Biochemist: The target is a DUF91 domain-containing protein from Campylobacter, possibly a single domain of it: MNRLLKIDKLIKQRTDKIITCSELNKELVFECNGILFTLIKVDDKTNILLNNQDIRCDYIITSNNTNEIALFIELKGSDISHAFRQIQTMKDRFSKEYLKVYGAIIYSGSPFRTIIQNSIQKAKKSGFKNVFVNRSSLVLKYIKNEIKK

The starting nanobody, numbered sequentially, is: QVQLVESGGGLVQAGDSLRLSCAASGRNSSSYPMAWFRQAPGKEREFVAAILAVSGITYYADSVRGRFTISKDNAKNTVNLRMNSLKSEDTAIYYCAALQAFVIPYDDLAKLVDYWGQGTQVTVSS

Predicted complex (target, then binder):
């Protein structure tokens, strides 16, 4: 059992079917495909995982008993560069416990596509298996031990 | 800050249809996923249906799938629950709810609701 699942004070929800997250006209849907995952709300007032000054992402989805997957999710990013820093900070803090680490960024506005593509490639070089980036709404699926669009 | 007001409840016969409405007001009220819950006497509140704010994707409890339809009217900022083929076991107080993140299925979903309405009674006589 990874470190995040052991912390009782975190707001956690568990399912093998559908996980949803939303913030201010941005949403993510994650289809678990029969595998048990835990949704963790990071933006909890307790800040038990982070110092008050640390930048952070909004949500984490972790596998319970398979492949030790983590997905770091940012929904509040109006600034794409800042959103990538938020998920990178989470990865740097927690990634040693996970075989595969993913990011998801749901944004508003109209950033340049080249900035998005360059940031994704930089994140992959730093150890993310993938980082999914989409405007307003994103659906992800767990298929064959990987997270896919 | 978000206020939710349900309407449309009443006494009906088994097999009838009924339409519930939930008027939402307040800052950012249209940005929340919306749901209906219900509570029968002596039971805990249970999930009925949800609709996502951006995509409009809908989810239903197994007990109502195929009979109930959740929909959203963005112009009126209302969420509706059309209930067809009502059964006596559908008798309950129906609550409108707003919540940001959730999983389906989850037994304790009601504990994660950010805003509740005051509820409207639906009674189905046999």
């Amino acid at each position: 059992m990874n470190r995040l699942l052991k912390i009782d004070k975190l707001i956690k929800q568990r399912t093998d079917k559908i996980i949803t997250c939303s913030e201010l006209n941005k949403e993510l849907v994650f289809e678990c495909n029969g595998i048990l995952f835990t949704l963790i709300k990071v933006d909890d007032k307790t800040n038990i995982l982070l110092n008050n000054q640390d930048i952070r992402c909004d949500y984490i989805i972790t596998s319970n008993n398979t492949n030790e997957i983590a997905l770091f999710i940012e929904l509040k990013g109006s600034d794409i560069s800042h959103a990538f820093r938020q998920i990178q900070t989470m990865k740097d803090r927690f990634s040693k416990e996970y075989l595969k680490v993913y990011g998801a960024i749901i944004y508003s506005g109209s950033p340049f596509r080249t900035i998005i593509q360059n940031s994704i490639q930089k994140a992959k070089k730093s150890g993310f298996k993938n980082v999914f980036v989409n405007r307003s709404s994103l659906v992800l699926k767990y298929i064959k031990n990987e997270i896919k669009k | 800050q978000v206020q939710l007001v349900e309407s449309g409840g009443g006494l009906v016969q088994a097999g009838d249809s009924l339409r519930l409405s939930c008027a939402a007001s307040g800052r950012n009220s249209s940005s929340y996923p919306m749901a209906w819950f219900r509570q029968a006497p002596g039971k805990e509140r249970e999930f009925v249906a949800a609709i996502l704010a951006v995509s409009g994707i809908t989810y239903y409890a197994d007990s109502v799938r195929g009979r109930f339809t959740i929909s959203k009217d963005n112009a009126k900022n209302t969420v509706n629950l059309r209930m067809n083929s009502l059964k006596s076991e559908d008798t309950a107080i129906y609550y409108c709810a707003a919540l940001q993140a959730f999983v389906i299925p989850y037994d304790d979903l009601a504990k994660l609701v950010d805003y509740w309405g005051q509820g409207t009674q639906v009674t189905v006589s046999s």

Structural biologist: All structures here are computed, and each outcome rests on a predicted interface score rather than a measurement.

Biochemist: What about the binder edits isoleucine 57 to threonine and phenylalanine 102 to isoleucine?

Structural biologist: Ile57 has no steady contact; Phe102 packs against target Thr20 and pairs backbones with it. The candidate is predicted to be harmless and is not kept. Ile102 retains the pairing, which may matter more than the ring.

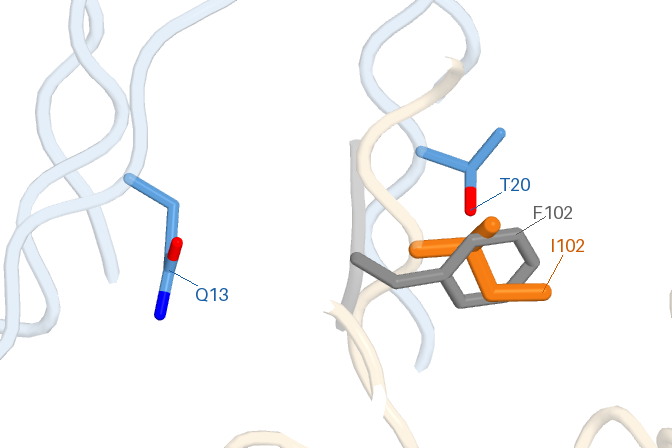
Phenylalanine 102 to isoleucine near target Gln13 and Thr20, with old side chains gray, new orange and target residues blue. The close-ups each come from a single predicted structure, whose polar contacts are dashed; some don't hold up in repeat predictions, and the text doesn't count them.

Biochemist: Alanine 101 to proline, with valine 103 to isoleucine?

Structural biologist: Ala101 touches target Cys21 and Tyr59; Val103 touches Gln13, Thr15, Ile19 and Leu39. The calculation strongly disfavors this. Much packing survives, but binder Gln100 loses its hydrogen bonds to target Ser22, perhaps because proline constrains the neighboring backbone.

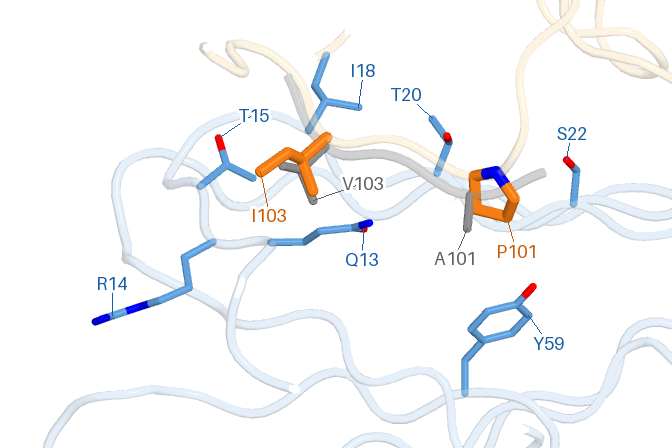
Alanine 101 to proline and valine 103 to isoleucine, near target Gln13, Ser22 and Tyr59.

Biochemist: Leucine 52 to isoleucine and tyrosine 59 to glutamate?

Structural biologist: These CDR2 residues share target Thr20, with Leu52 also touching Glu27 and Tyr59 touching Ile18. The candidate is far inferior by the score. No reliable pose emerges, so contacts cannot explain why.

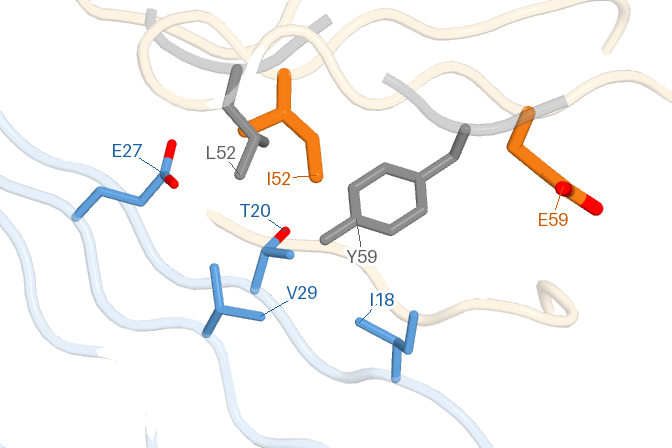
Leucine 52 to isoleucine and tyrosine 59 to glutamate, near target Ile18, Thr20 and Glu27.

Biochemist: Valine 54 to leucine, plus tyrosine 59 to arginine?

Structural biologist: Val54 rests on target Asn25, Lys26, Glu27 and Ser136, and binder Tyr59 on Ile18 and Thr20. This is predicted to be harmful. Leu54 keeps those contacts, but Arg59 loses Thr20, suggesting a flat ring suits that surface better.

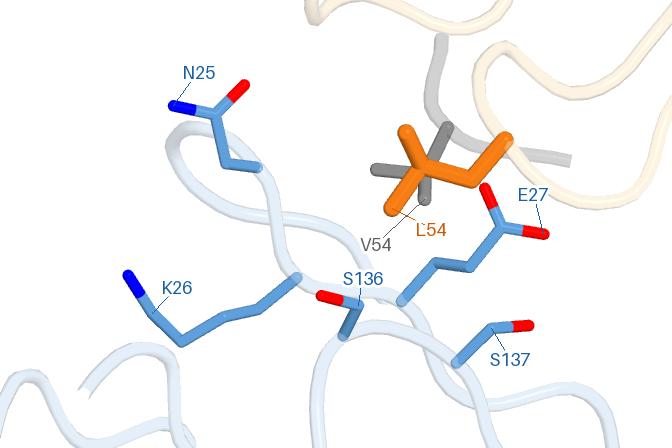
Valine 54 to leucine, near target Asn25, Glu27 and Ser136.

Biochemist: Serine 29 to alanine and isoleucine 104 to leucine?

Structural biologist: Ser29 has no stable partner; Ile104 makes backbone hydrogen bonds with target Thr15 and Ile18. The calculation favors the candidate, which becomes the best design so far. The pose shifts: Leu104 pairs backbones with target Thr20, and binder Ser31 with Asn25, while Ala29 finds no partner. CDR3 apparently slides along the target strand, though neither edit is isolated.

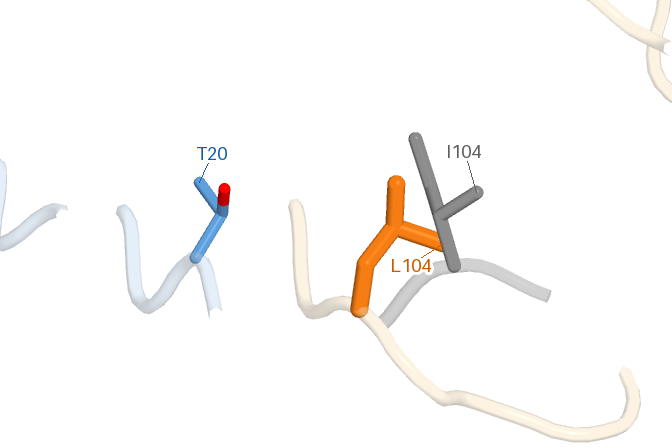
Isoleucine 104 to leucine beside target Thr20, with the old binder laid onto the new pose.

Biochemist: From there, proline 33 to leucine and aspartate 107 to glutamine?

Structural biologist: Pro33 now packs against target Leu24, and Asp107 hydrogen-bonds to Gln13. The pair is predicted to be very harmful. In a shifted pose, Leu33 only grazes target Thr20 and Ser22, and Gln107 bonds to the Arg14 backbone. Binder Tyr32 also leaves Leu24, so disrupted CDR1 packing may contribute.

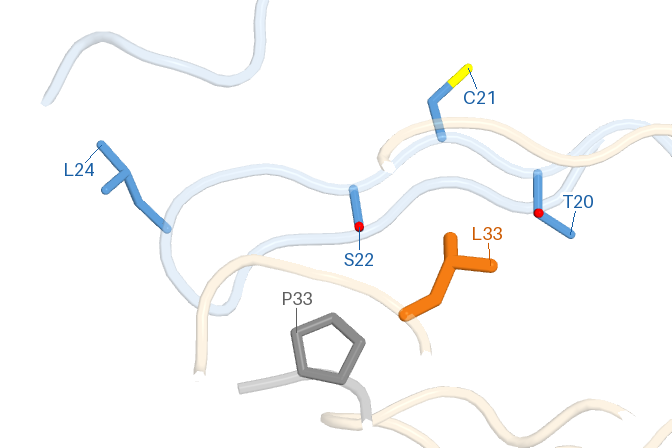
Proline 33 to leucine, near target Thr20, Ser22 and Leu24.

Biochemist: How about isoleucine 57 to tyrosine with tyrosine 59 to serine?

Structural biologist: Ile57 brushes target Val29; binder Tyr59 packs against and hydrogen-bonds to Thr20. By the score, this is much inferior. The pose moves, and Tyr57 reaches target Ile18 and Val29, but Ser59 holds nothing steadily. The new ring seemingly cannot replace the old.

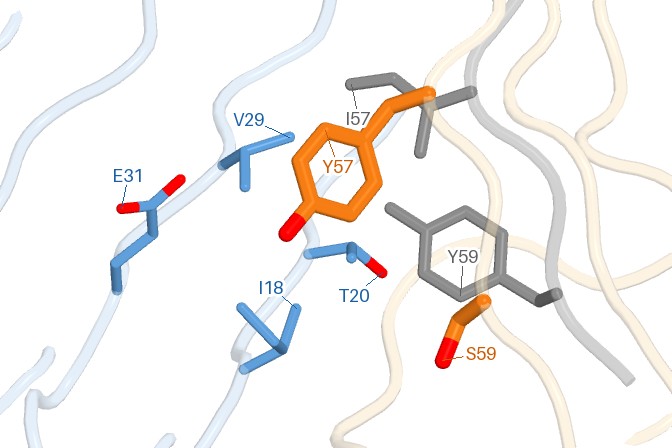
Isoleucine 57 to tyrosine and tyrosine 59 to serine, near target Ile18, Thr20 and Val29.

Biochemist: Leucine 104 to tyrosine and proline 105 to glycine?

Structural biologist: Leu104 pairs with target Thr20, and Pro105 nestles against Gln13, Thr15 and Leu39. The candidate is heavily disfavored by the calculation. The binder shifts, with Tyr104 making a backbone bond to Thr15, which Gly105 hardly reaches. Glycine removes both packing surface and rigidity, plausibly loosening the loop.

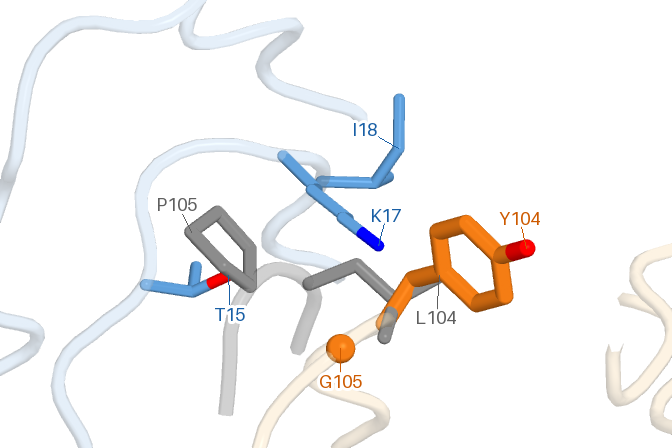
Leucine 104 to tyrosine and proline 105 to glycine near target Thr15 and Ile18, with the old binder laid onto the new pose.

Biochemist: Leucine 52 to methionine, with proline 105 to leucine?

Structural biologist: Leu52 lies against target Thr20 and Glu27, and Pro105 in its Gln13, Thr15 and Leu39 patch. The prediction is severely harmful, and the pose too uncertain to explain it. Both sites may need a particular shape beyond mere hydrophobicity.

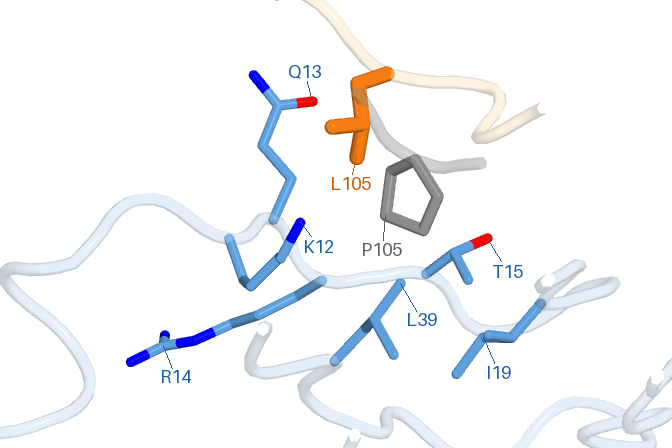
Proline 105 to leucine near target Gln13, Thr15 and Leu39, with the variant laid onto the earlier pose.

Biochemist: Valine 54 to tyrosine and glutamine 100 to aspartate?

Structural biologist: Val54 touches target Asn25, Glu27, Ser136 and Ser137; Gln100 skims Ser22, Glu23 and Leu24. The calculation disfavors this by a wide margin. Tyr54 keeps the packing but loses a backbone bond to Glu27, while Asp100 pairs with Ser22 in a shifted pose. Added bulk, or negative charge near target Glu23, could be responsible.

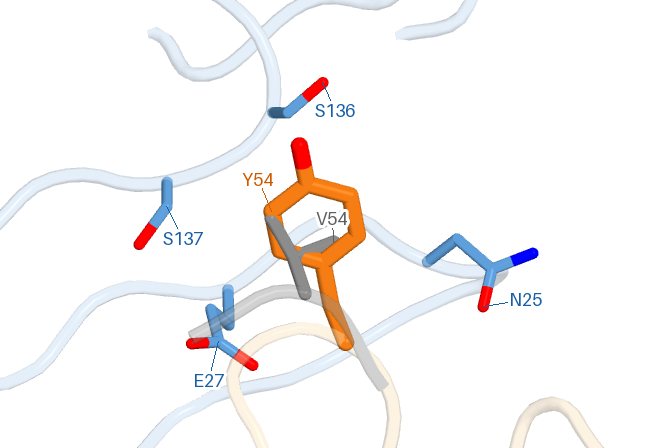
Valine 54 to tyrosine, near target Asn25, Glu27, Ser136 and Ser137.

Biochemist: Proline 33 to arginine and serine 55 to arginine?

Structural biologist: Pro33 contacts target Leu24, and Ser55 hydrogen-bonds to Glu27. The result is inferior by the score. The pose changes and Arg33 forms a salt bridge with Glu27, but Arg55 abandons that residue for target Val139, close to positively charged Lys141. Repulsion and lost bonds may outweigh the bridge.

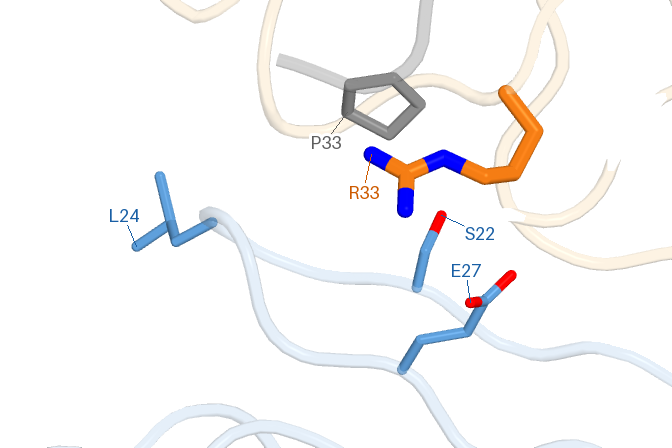
Proline 33 to arginine, near target Ser22, Leu24 and Glu27.

Biochemist: Alanine 101 to tyrosine, plus valine 103 to isoleucine?

Structural biologist: Ala101 barely reaches target Ser22 and Glu23; Val103 touches the target's Tyr59. This is predicted to be helpful and becomes the best design so far. Tyr101 packs against Glu23, Ile103 adds target Lys41, and binder Gln100 settles on Leu24. The larger side chains probably fill spare room. Ile103 also accompanied Pro101 in a much poorer candidate, so context seems to matter.

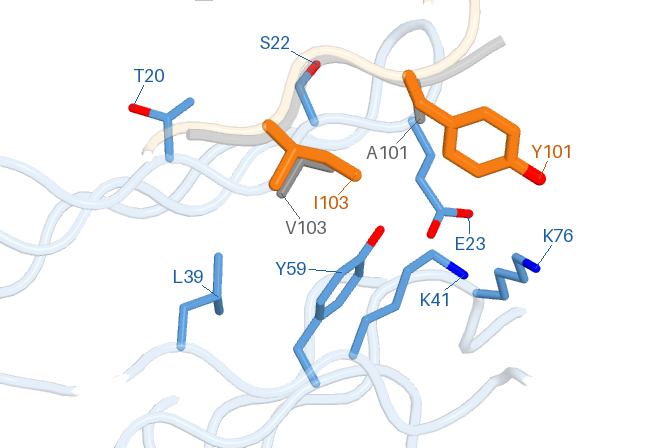
Alanine 101 to tyrosine and valine 103 to isoleucine, near target Glu23, Lys41 and Tyr59.

Biochemist: On that design, asparagine 28 to threonine and leucine 104 to alanine?

Structural biologist: Asn28 grazes target Leu24, and Leu104 pairs with Thr20. The calculation sharply disfavors them. Thr28 has no steady contact and Ala104 keeps the pairing, but binder Pro105 loses target Leu39. Bulk at 104 may help support the loop.

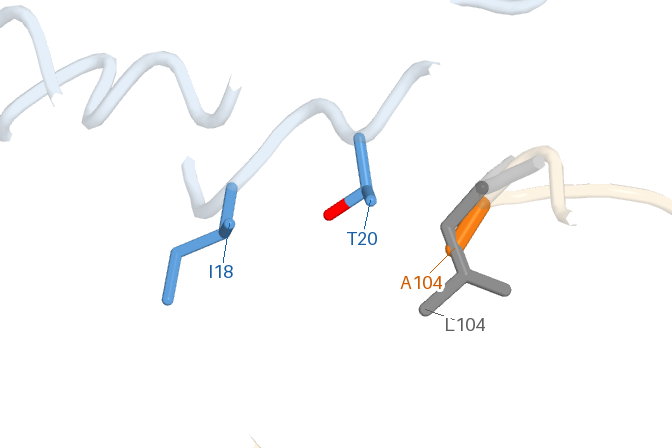
Leucine 104 to alanine, near target Ile18 and Thr20.

Biochemist: Leucine 104 to phenylalanine, with aspartate 107 to proline?

Structural biologist: Leu104 has that Thr20 pairing, and Asp107 bonds to target Gln13. These are predicted to be harmless, without displacing the best design so far. Phe104 preserves the pairing and Pro107 packs against Gln13, suggesting the aspartate's hydrogen bond is replaceable.

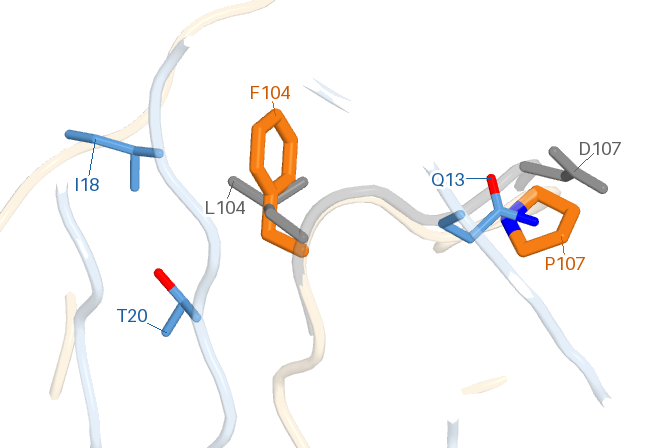
Leucine 104 to phenylalanine and aspartate 107 to proline, near target Gln13, Ile18 and Thr20.

Biochemist: Tyrosine 32 to lysine and alanine 53 to aspartate?

Structural biologist: Tyr32 leans on target Leu24, and Ala53 makes a backbone bond to Glu27. The candidate proves far inferior by the score. Asp53 keeps its bond, but Lys32 has no stable partner, and binder Pro33 loses Leu24. Lost hydrophobic packing or repulsion between Asp53 and Glu27 could explain it.

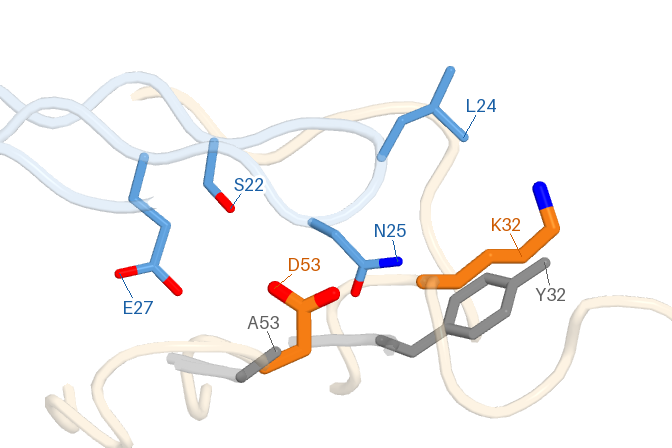
Tyrosine 32 to lysine and alanine 53 to aspartate, near target Leu24 and Glu27.

Biochemist: Proline 33 to threonine and alanine 53 to arginine?

Structural biologist: Pro33 rests on target Leu24, and Ala53 bonds to Glu27. The score is essentially unchanged, and the edits are not kept. Thr33 only brushes target Ser22, while Arg53 retains the backbone bond. Binder Ser31 picks up Leu24, perhaps compensating.

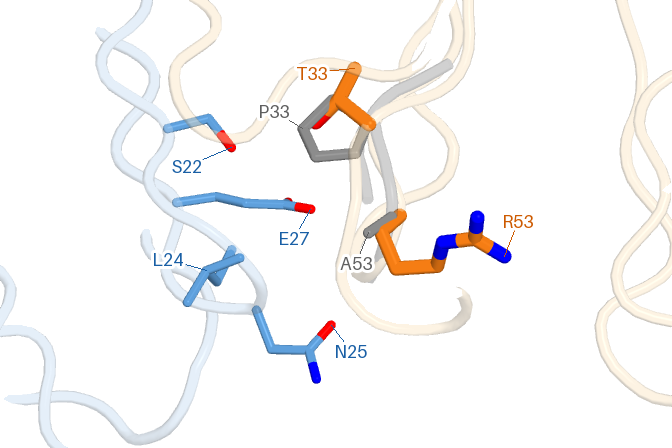
Proline 33 to threonine and alanine 53 to arginine, near target Ser22, Leu24 and Glu27.

Biochemist: Which design is best overall?

Structural biologist: It combines serine 29 to alanine, alanine 101 to tyrosine, valine 103 to isoleucine and isoleucine 104 to leucine. It is far superior to the start by the score, with a confidently predicted interface: QVQLVESGGGLVQAGDSLRLSCAASGRNASSYPMAWFRQAPGKEREFVAAILAVSGITYYADSVRGRFTISKDNAKNTVNLRMNSLKSEDTAIYYCAALQYFILPYDDLAKLVDYWGQGTQVTVSS

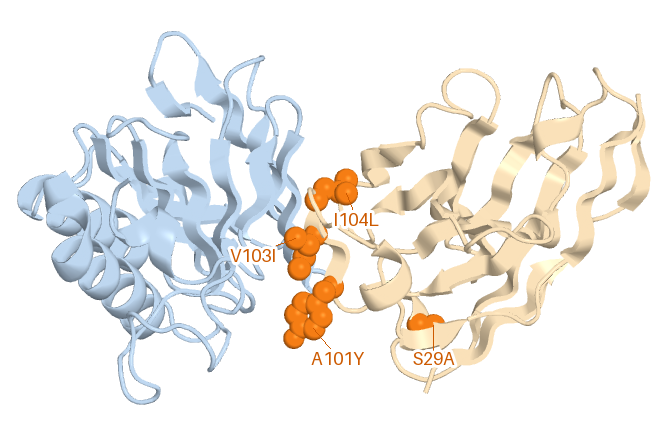
The final complex, with the target pale blue, the binder pale orange and changed side chains as orange spheres.

Biochemist: What does this target want from a binder?

Structural biologist: The predictions favor a CDR3 that pairs backbones with target Leu24, Ser22 and Thr20 through binder positions 100, 102 and 104. They favor tyrosine at 101 against Glu23, isoleucine at 103 against the target's Lys41 and Tyr59, leucine or phenylalanine at 104, and proline at 105 against Thr15 and Leu39.

Elsewhere, they favor binder Tyr32 on target Leu24, with compact proline or threonine at 33. In CDR2, Leu52 and Tyr59 cover target Thr20, while Val54 and Ser55 hold Glu27.

Since edits come in pairs, the cautions are inferences: avoid proline at 101, alanine at 104, replacing the rings at 32, 59 or 105, acidic residues at 53 or 100, and positive charge at 55 near target Lys141.